User: What is the target?

Model: It is a carrier domain-containing protein from Actinomycetes, possibly just one domain of it. The structures and outcomes described here are all computed, not measured.

User: Here are the starting sequences.

Target: MISVRDVVGMLRDCGVLTEDSADDEEFVLDSMTLVWLVHLLQEEHGITIRPDEEEELASCASAGELHRRLTRITSQEVVHDA

Binder, a 91-residue minibinder: SMRFVKDAEEAERVLREHLPGLRMSDIERILGMLVFEKRGHDYIIIAVLMKNGFVNFLVFRDGELVRLKRVKRRLSEEEVAEEIERLAEEV

Which site are we looking at?

Model: The target's helical residues Arg12, Asp13, Cys14, Ser31, Met32, Val35, Trp36 and His39, plus Gly15 and Asp30 in loops. The starting binder has no reliably predicted placement there.

User: Is a binder mutant with His18→Tyr and Val71→Ile harmful or helpful?

Model: Helpful, the predictions suggest, and it becomes the working design. Neither Tyr18 in the first helix nor Ile71 in the fifth strand touches the target consistently, so contacts don't explain the gain.

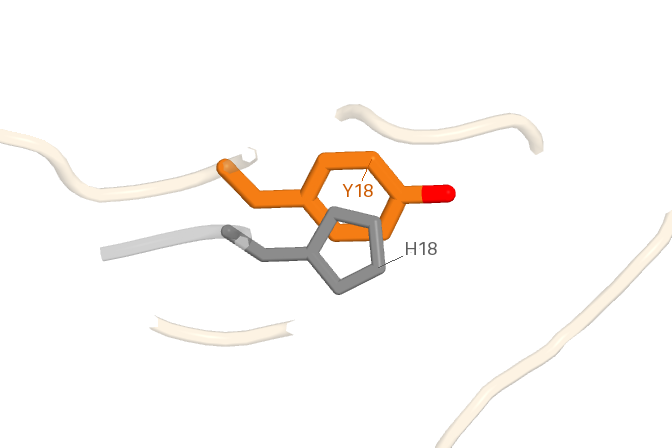
His18→Tyr, with no target residue near enough to draw; close-ups show old side chains gray, new ones orange and target residues blue. Only one of the repeated predictions is pictured each time, with dashes for its possible hydrogen bonds; the text counts only contacts that most of the models share.

User: Is binding impaired by Gly21→Trp with Arg70→Leu?

Model: Yes, predicted binding is impaired, and the placement becomes uncertain. Gly21, in a loop, grazes the target's Ser31 and Val35. Arg70, on the fifth strand, forms a salt bridge with target Asp30 and hydrogen bonds to Thr33 and the Cys14 backbone. Leucine's side chain can make none of these bonds, and tryptophan may crowd the loop; either could be responsible.

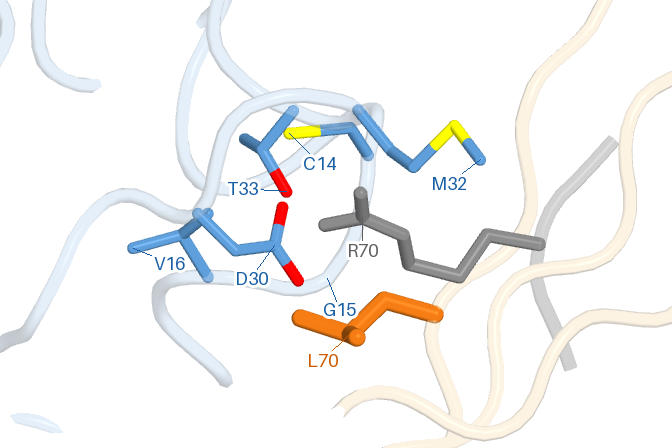
Arg70→Leu beside target Cys14, Asp30 and Thr33.

User: Does Val66→Lys with Arg70→Ile disrupt association with the target?

Model: No, predicted association is promoted, and both replacements join the working design. Ile70 gives up arginine's side-chain bonds, but rests against target Cys14 and Gly15 and forms a backbone-to-backbone hydrogen bond with Cys14. Isoleucine favors strands, which may help. Nearby on that strand, Lys66 brushes target Trp36, whereas valine brushed His39. The binder's Leu68 also gains contact with Cys14, and its Lys72 moves from target Gly15 to Val16. Neither replacement can take sole credit.

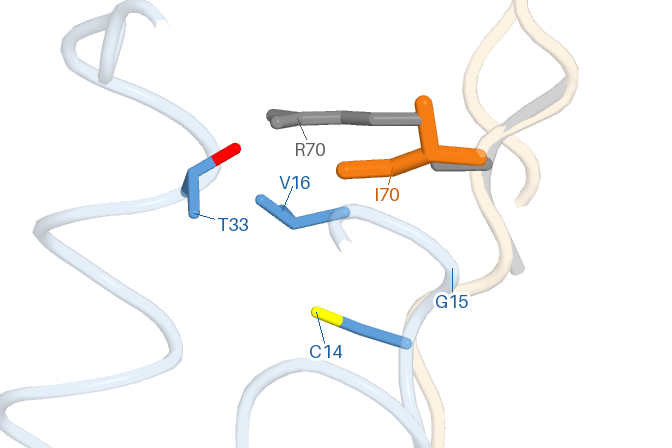
Arg70→Ile, superposed, near target Cys14, Gly15 and Val16.

User: Would I regret ordering Asp26→Asn with Arg67→Gln?

Model: Probably; predicted binding gets much worse, with no dependable pose. Asp26, in a loop, hydrogen-bonds to target Ser31, including its backbone, while Arg67 on the fifth strand only skims Trp36. Neutral asparagine may be a poorer acceptor than aspartate, though the lost arginine could matter too.

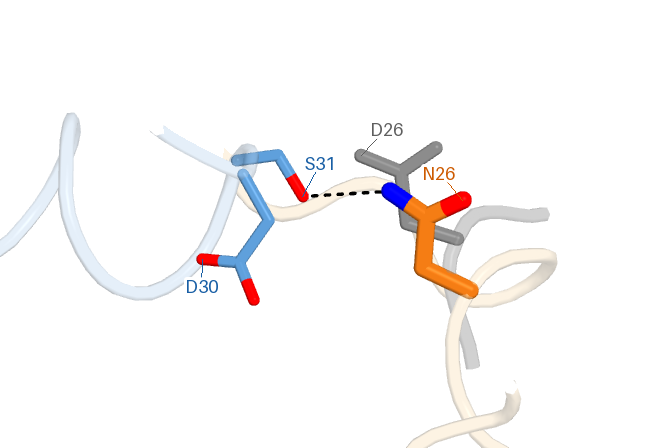
Asp26→Asn beside target Asp30 and Ser31.

User: Predict the consequence of Leu19→Phe with Asn56→Asp for target engagement.

Model: Probably far weaker engagement, without a clear placement. Leu19, in a loop, lightly touches target Met32 and Val35, and Asn56 on the fourth strand just reaches Met32. The ring may be too bulky, or a new charge may be unwelcome beside nonpolar methionine.

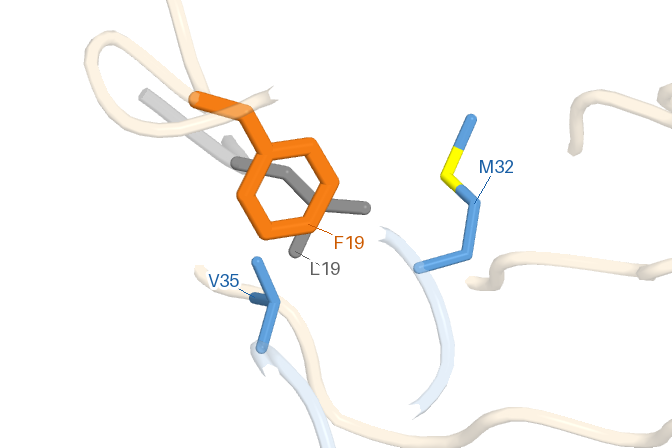
Leu19→Phe near target Met32 and Val35.

User: Is Leu22→Gln with Lys66→Arg harmful or helpful?

Model: Very harmful, apparently: no convincing complex is predicted. Leu22, in a loop, lies against target Ser31 and Met32, and polar glutamine is less suited to covering methionine. Position 66 keeps its charge and has little contact with target Trp36 to lose, so I suspect the glutamine more.

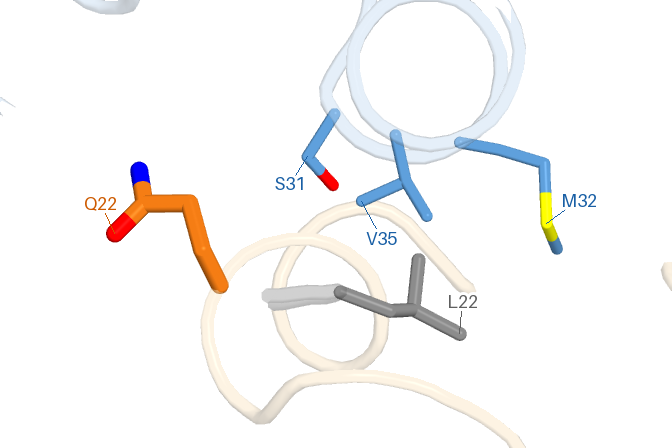
Leu22→Gln beside target Ser31, Met32 and Val35.

User: Is binding impaired by Leu19→Phe with Ile70→Phe?

Model: Yes, severely in the prediction, which finds no firm pose. A ring at 70 might disturb isoleucine's fit against target Cys14 and Gly15, along with the backbone bond. But Phe19, near target Met32 and Val35, appears in both this mutant and an earlier poor one, so it could be the cause.

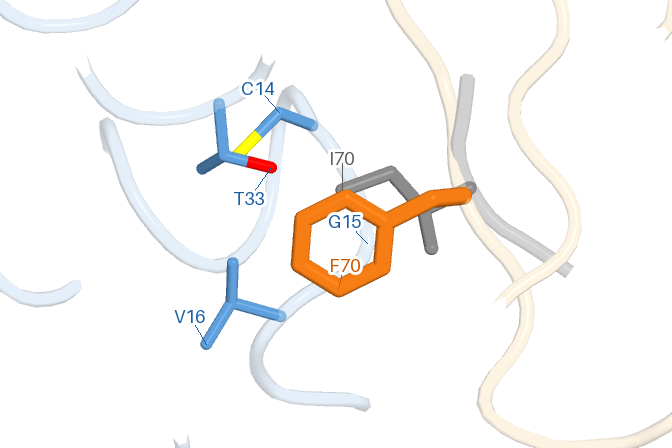
Ile70→Phe near target Cys14, Gly15 and Val16.

User: Does Asp26→Gln with Lys72→Tyr disrupt association?

Model: Yes, modelled association is badly disrupted, leaving the placement unresolved. Glutamine is longer than aspartate and uncharged, so it may miss the bonds to target Ser31. Tyrosine also replaces a flexible loop lysine that leans on target Val16 and bonds to its backbone. Both ends of the interface change together.

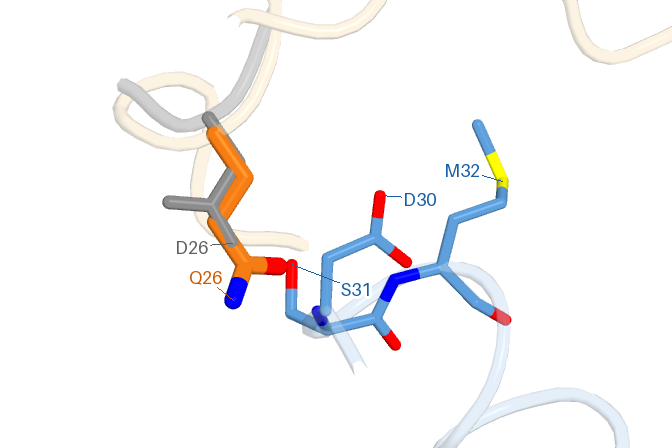
Asp26→Gln beside target Asp30, Ser31 and Met32.

User: Is Leu22→Tyr with Arg67→Tyr something I'd regret ordering?

Model: Probably; expected binding drops sharply and no pose is trustworthy. Tyrosine may not fit where Leu22 meets target Ser31 and Met32. Arg67's contact with target Trp36 is marginal, yet both mutants that remove it fare poorly, so it may matter too.

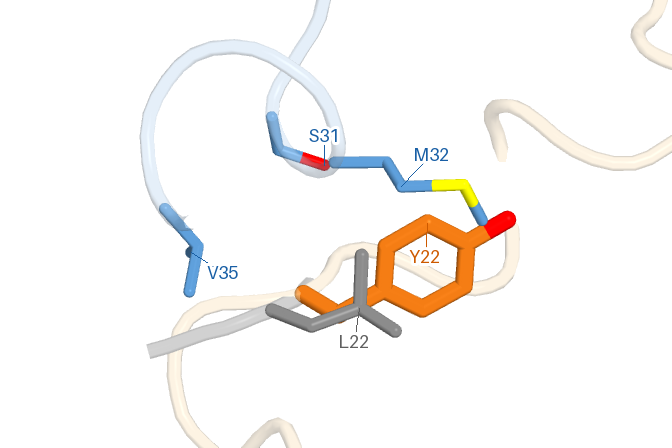
Leu22→Tyr near target Ser31, Met32 and Val35.

User: What would Leu68→Met with Ile70→Arg do to engagement?

Model: Probably weaken it. Leu68, on the fifth strand, sits against target Cys14, Met32 and Trp36; methionine keeps Trp36 but trades the others for Val35. Arg70 still touches Cys14 and bonds to its backbone, but loses Gly15. The binder's Leu65 loses a backbone hydrogen bond to target His39, and its Lys72 leaves Val16, suggesting that the strand is less well seated.

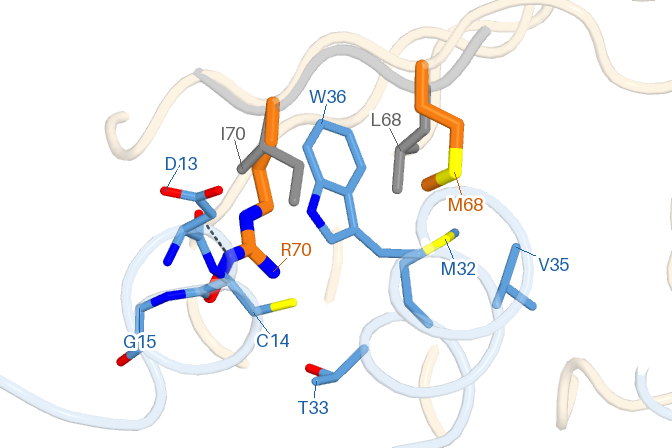
Leu68→Met and Ile70→Arg, superposed, near target Cys14, Met32, Val35 and Trp36.

User: Is Ile44→Val with Ile70→Arg harmful or helpful?

Model: Harmful, according to the prediction. Position 44, on the third strand, has no consistent target contact with either side chain. Arg70 recovers its salt bridge to target Asp30 and hydrogen bond to Thr33, but isoleucine's Cys14 and Gly15 contacts go, and the binder's Lys72 no longer rests on Val16. Close packing at 70 seems worth more than those polar bonds, although Val44 could have an indirect effect.

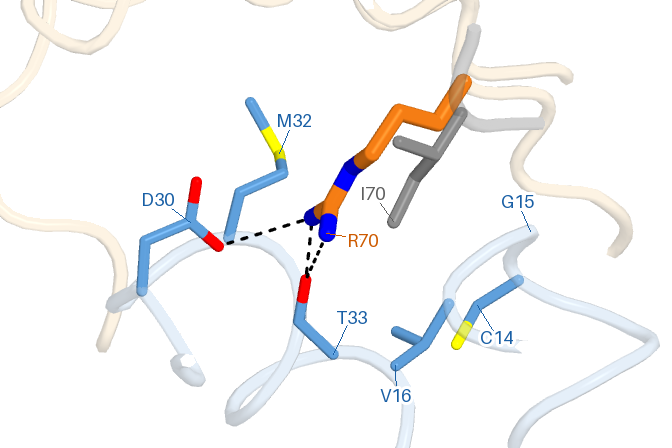
Ile70→Arg near target Cys14, Asp30 and Thr33.

User: Is binding impaired by Leu68→Phe?

Model: Not at all; predicted binding is greatly enhanced, and this becomes the working design. Phenylalanine keeps leucine's contacts with target Met32 and Trp36 and exchanges Cys14 for Val35 and His39. Its broad ring plausibly covers this largely nonpolar helical face better.

The pose shifts, bringing the binder's Phe54 onto target Cys14 and its Asp26 against target Asp30, despite their like charges. Binder Leu65 loses its Trp36 contact and backbone bond to His39, and Ile70 loses its backbone bond to Cys14. Those bonds are apparently dispensable in this arrangement.

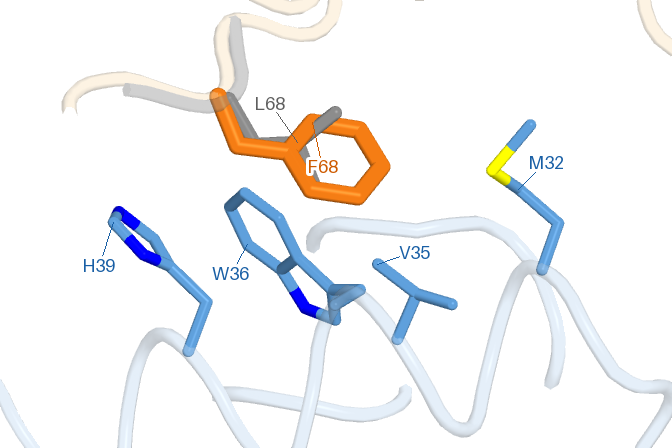
Leu68→Phe, superposed, beside target Met32, Val35, Trp36 and His39.

User: Does Lys72→Leu disrupt association?

Model: Yes, computed association is weakened. In the shifted pose, Lys72 lies against target Asp13, forms a salt bridge with it and hydrogen-bonds to the Arg12 backbone. Leucine just rests on Cys14. The binder's Phe54 loses Cys14, while its Ile27 gains target Met32. A positive charge seems to suit this spot better.

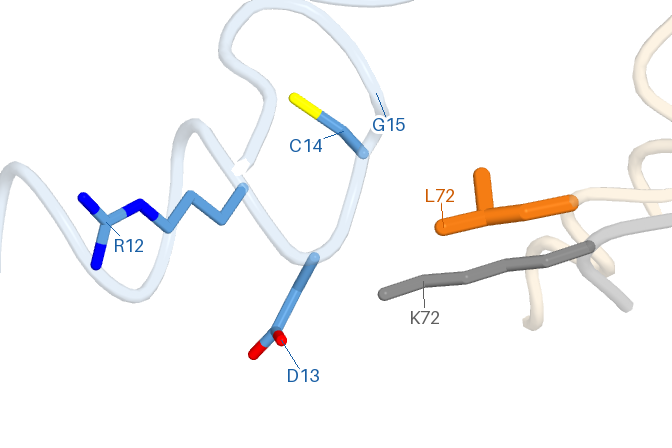
Lys72→Leu near target Arg12, Asp13 and Cys14.

User: Would I regret ordering Gly21→Ala?

Model: Probably; predicted binding gets worse. Glycine grazes target Ser31, and alanine grazes both Ser31 and target Glu54. Elsewhere, binder Ile27 gains Met32, but Lys72 loses its salt bridge to Asp13. The local contacts explain little; perhaps the loop needs glycine's backbone freedom.

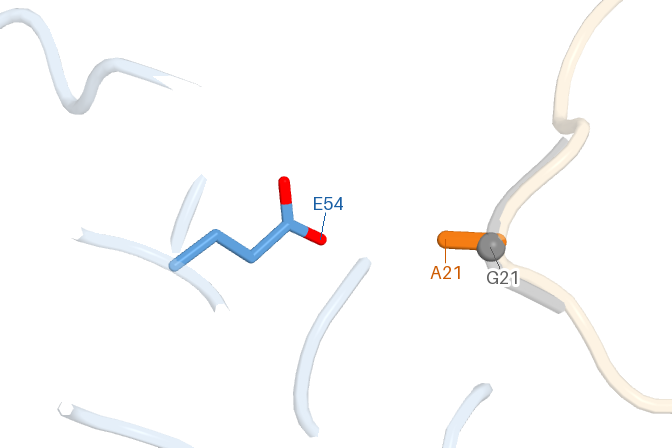
Gly21→Ala near target Glu54.

User: Predict the consequence of Asp26→His with Phe68→Val.

Model: Probably much weaker engagement, with no reliable pose. Histidine removes the like-charge pairing with target Asp30, but may not reproduce aspartate's bonds to Ser31. Valine is probably too small to span target Met32, Val35, Trp36 and His39 as phenylalanine does. Either loss could dominate.

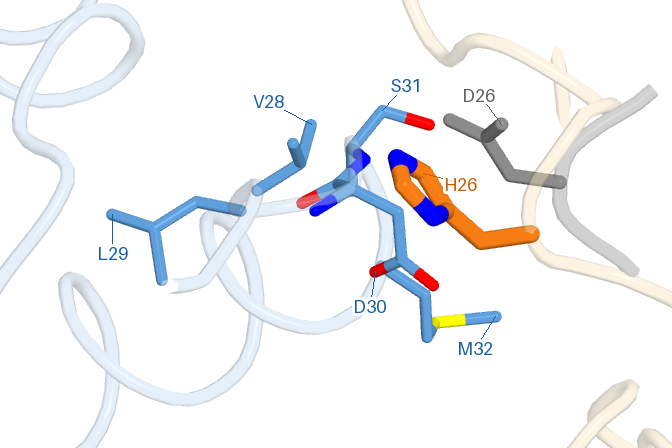
Asp26→His beside target Asp30, Ser31 and Met32.

User: Is Gly21→Ala together with Lys72→Leu harmful or helpful?

Model: Harmful in the prediction, as each is alone. Ala21 again brushes target Ser31 and Glu54. Leu72 trades lysine's bonds with target Arg12 and Asp13 for packing against Cys14 and Gly15, and binder Phe54 again loses Cys14. The added nonpolar contact apparently doesn't compensate.

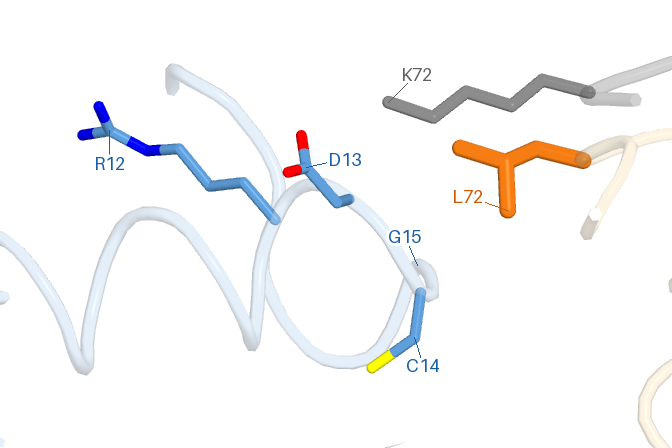
Lys72→Leu near target Arg12, Asp13, Cys14 and Gly15.

User: Which design is best overall?

Model: The one carrying His18→Tyr, Val66→Lys, Leu68→Phe, Arg70→Ile and Val71→Ile. It is predicted to bind far better than the start, with a confidently modelled interface.

Its sequence is: SMRFVKDAEEAERVLREYLPGLRMSDIERILGMLVFEKRGHDYIIIAVLMKNGFVNFLVFRDGELKRFKIIKRRLSEEEVAEEIERLAEEV

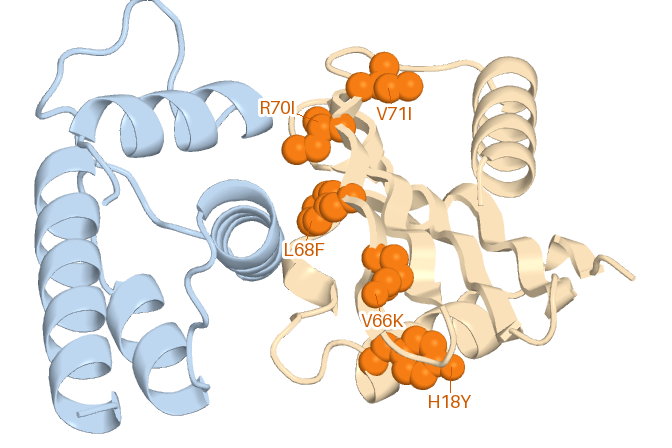
The final complex, with the target pale blue, the binder pale orange and side chains that differ from the start as orange spheres.

User: What does this target want from a binder?

Model: The predictions favor nonpolar cover for its helical face, above all an aromatic ring at binder position 68 spanning target Met32, Val35, Trp36 and His39. Around it, the binder's Leu22, Met50 and Leu58 meet Met32, Leu19 meets Val35, and Leu65 meets His39. Binder Ile70 and Phe54 cover target Cys14, with Ile70 also reaching Trp36.

At the edges, they favor polar partners: binder Asp26 and the Arg23 backbone for target Ser31, and a positive Lys72 for target Asp13 and the Arg12 backbone. Glycine is preferred at binder position 21.

They argue most directly against alanine at 21 and leucine at 72, each tested alone. On evidence from paired replacements only, they also discourage rings at 19 and 22, glutamine at 22, arginine at 70, valine at 68, and giving up Asp26 or Arg67.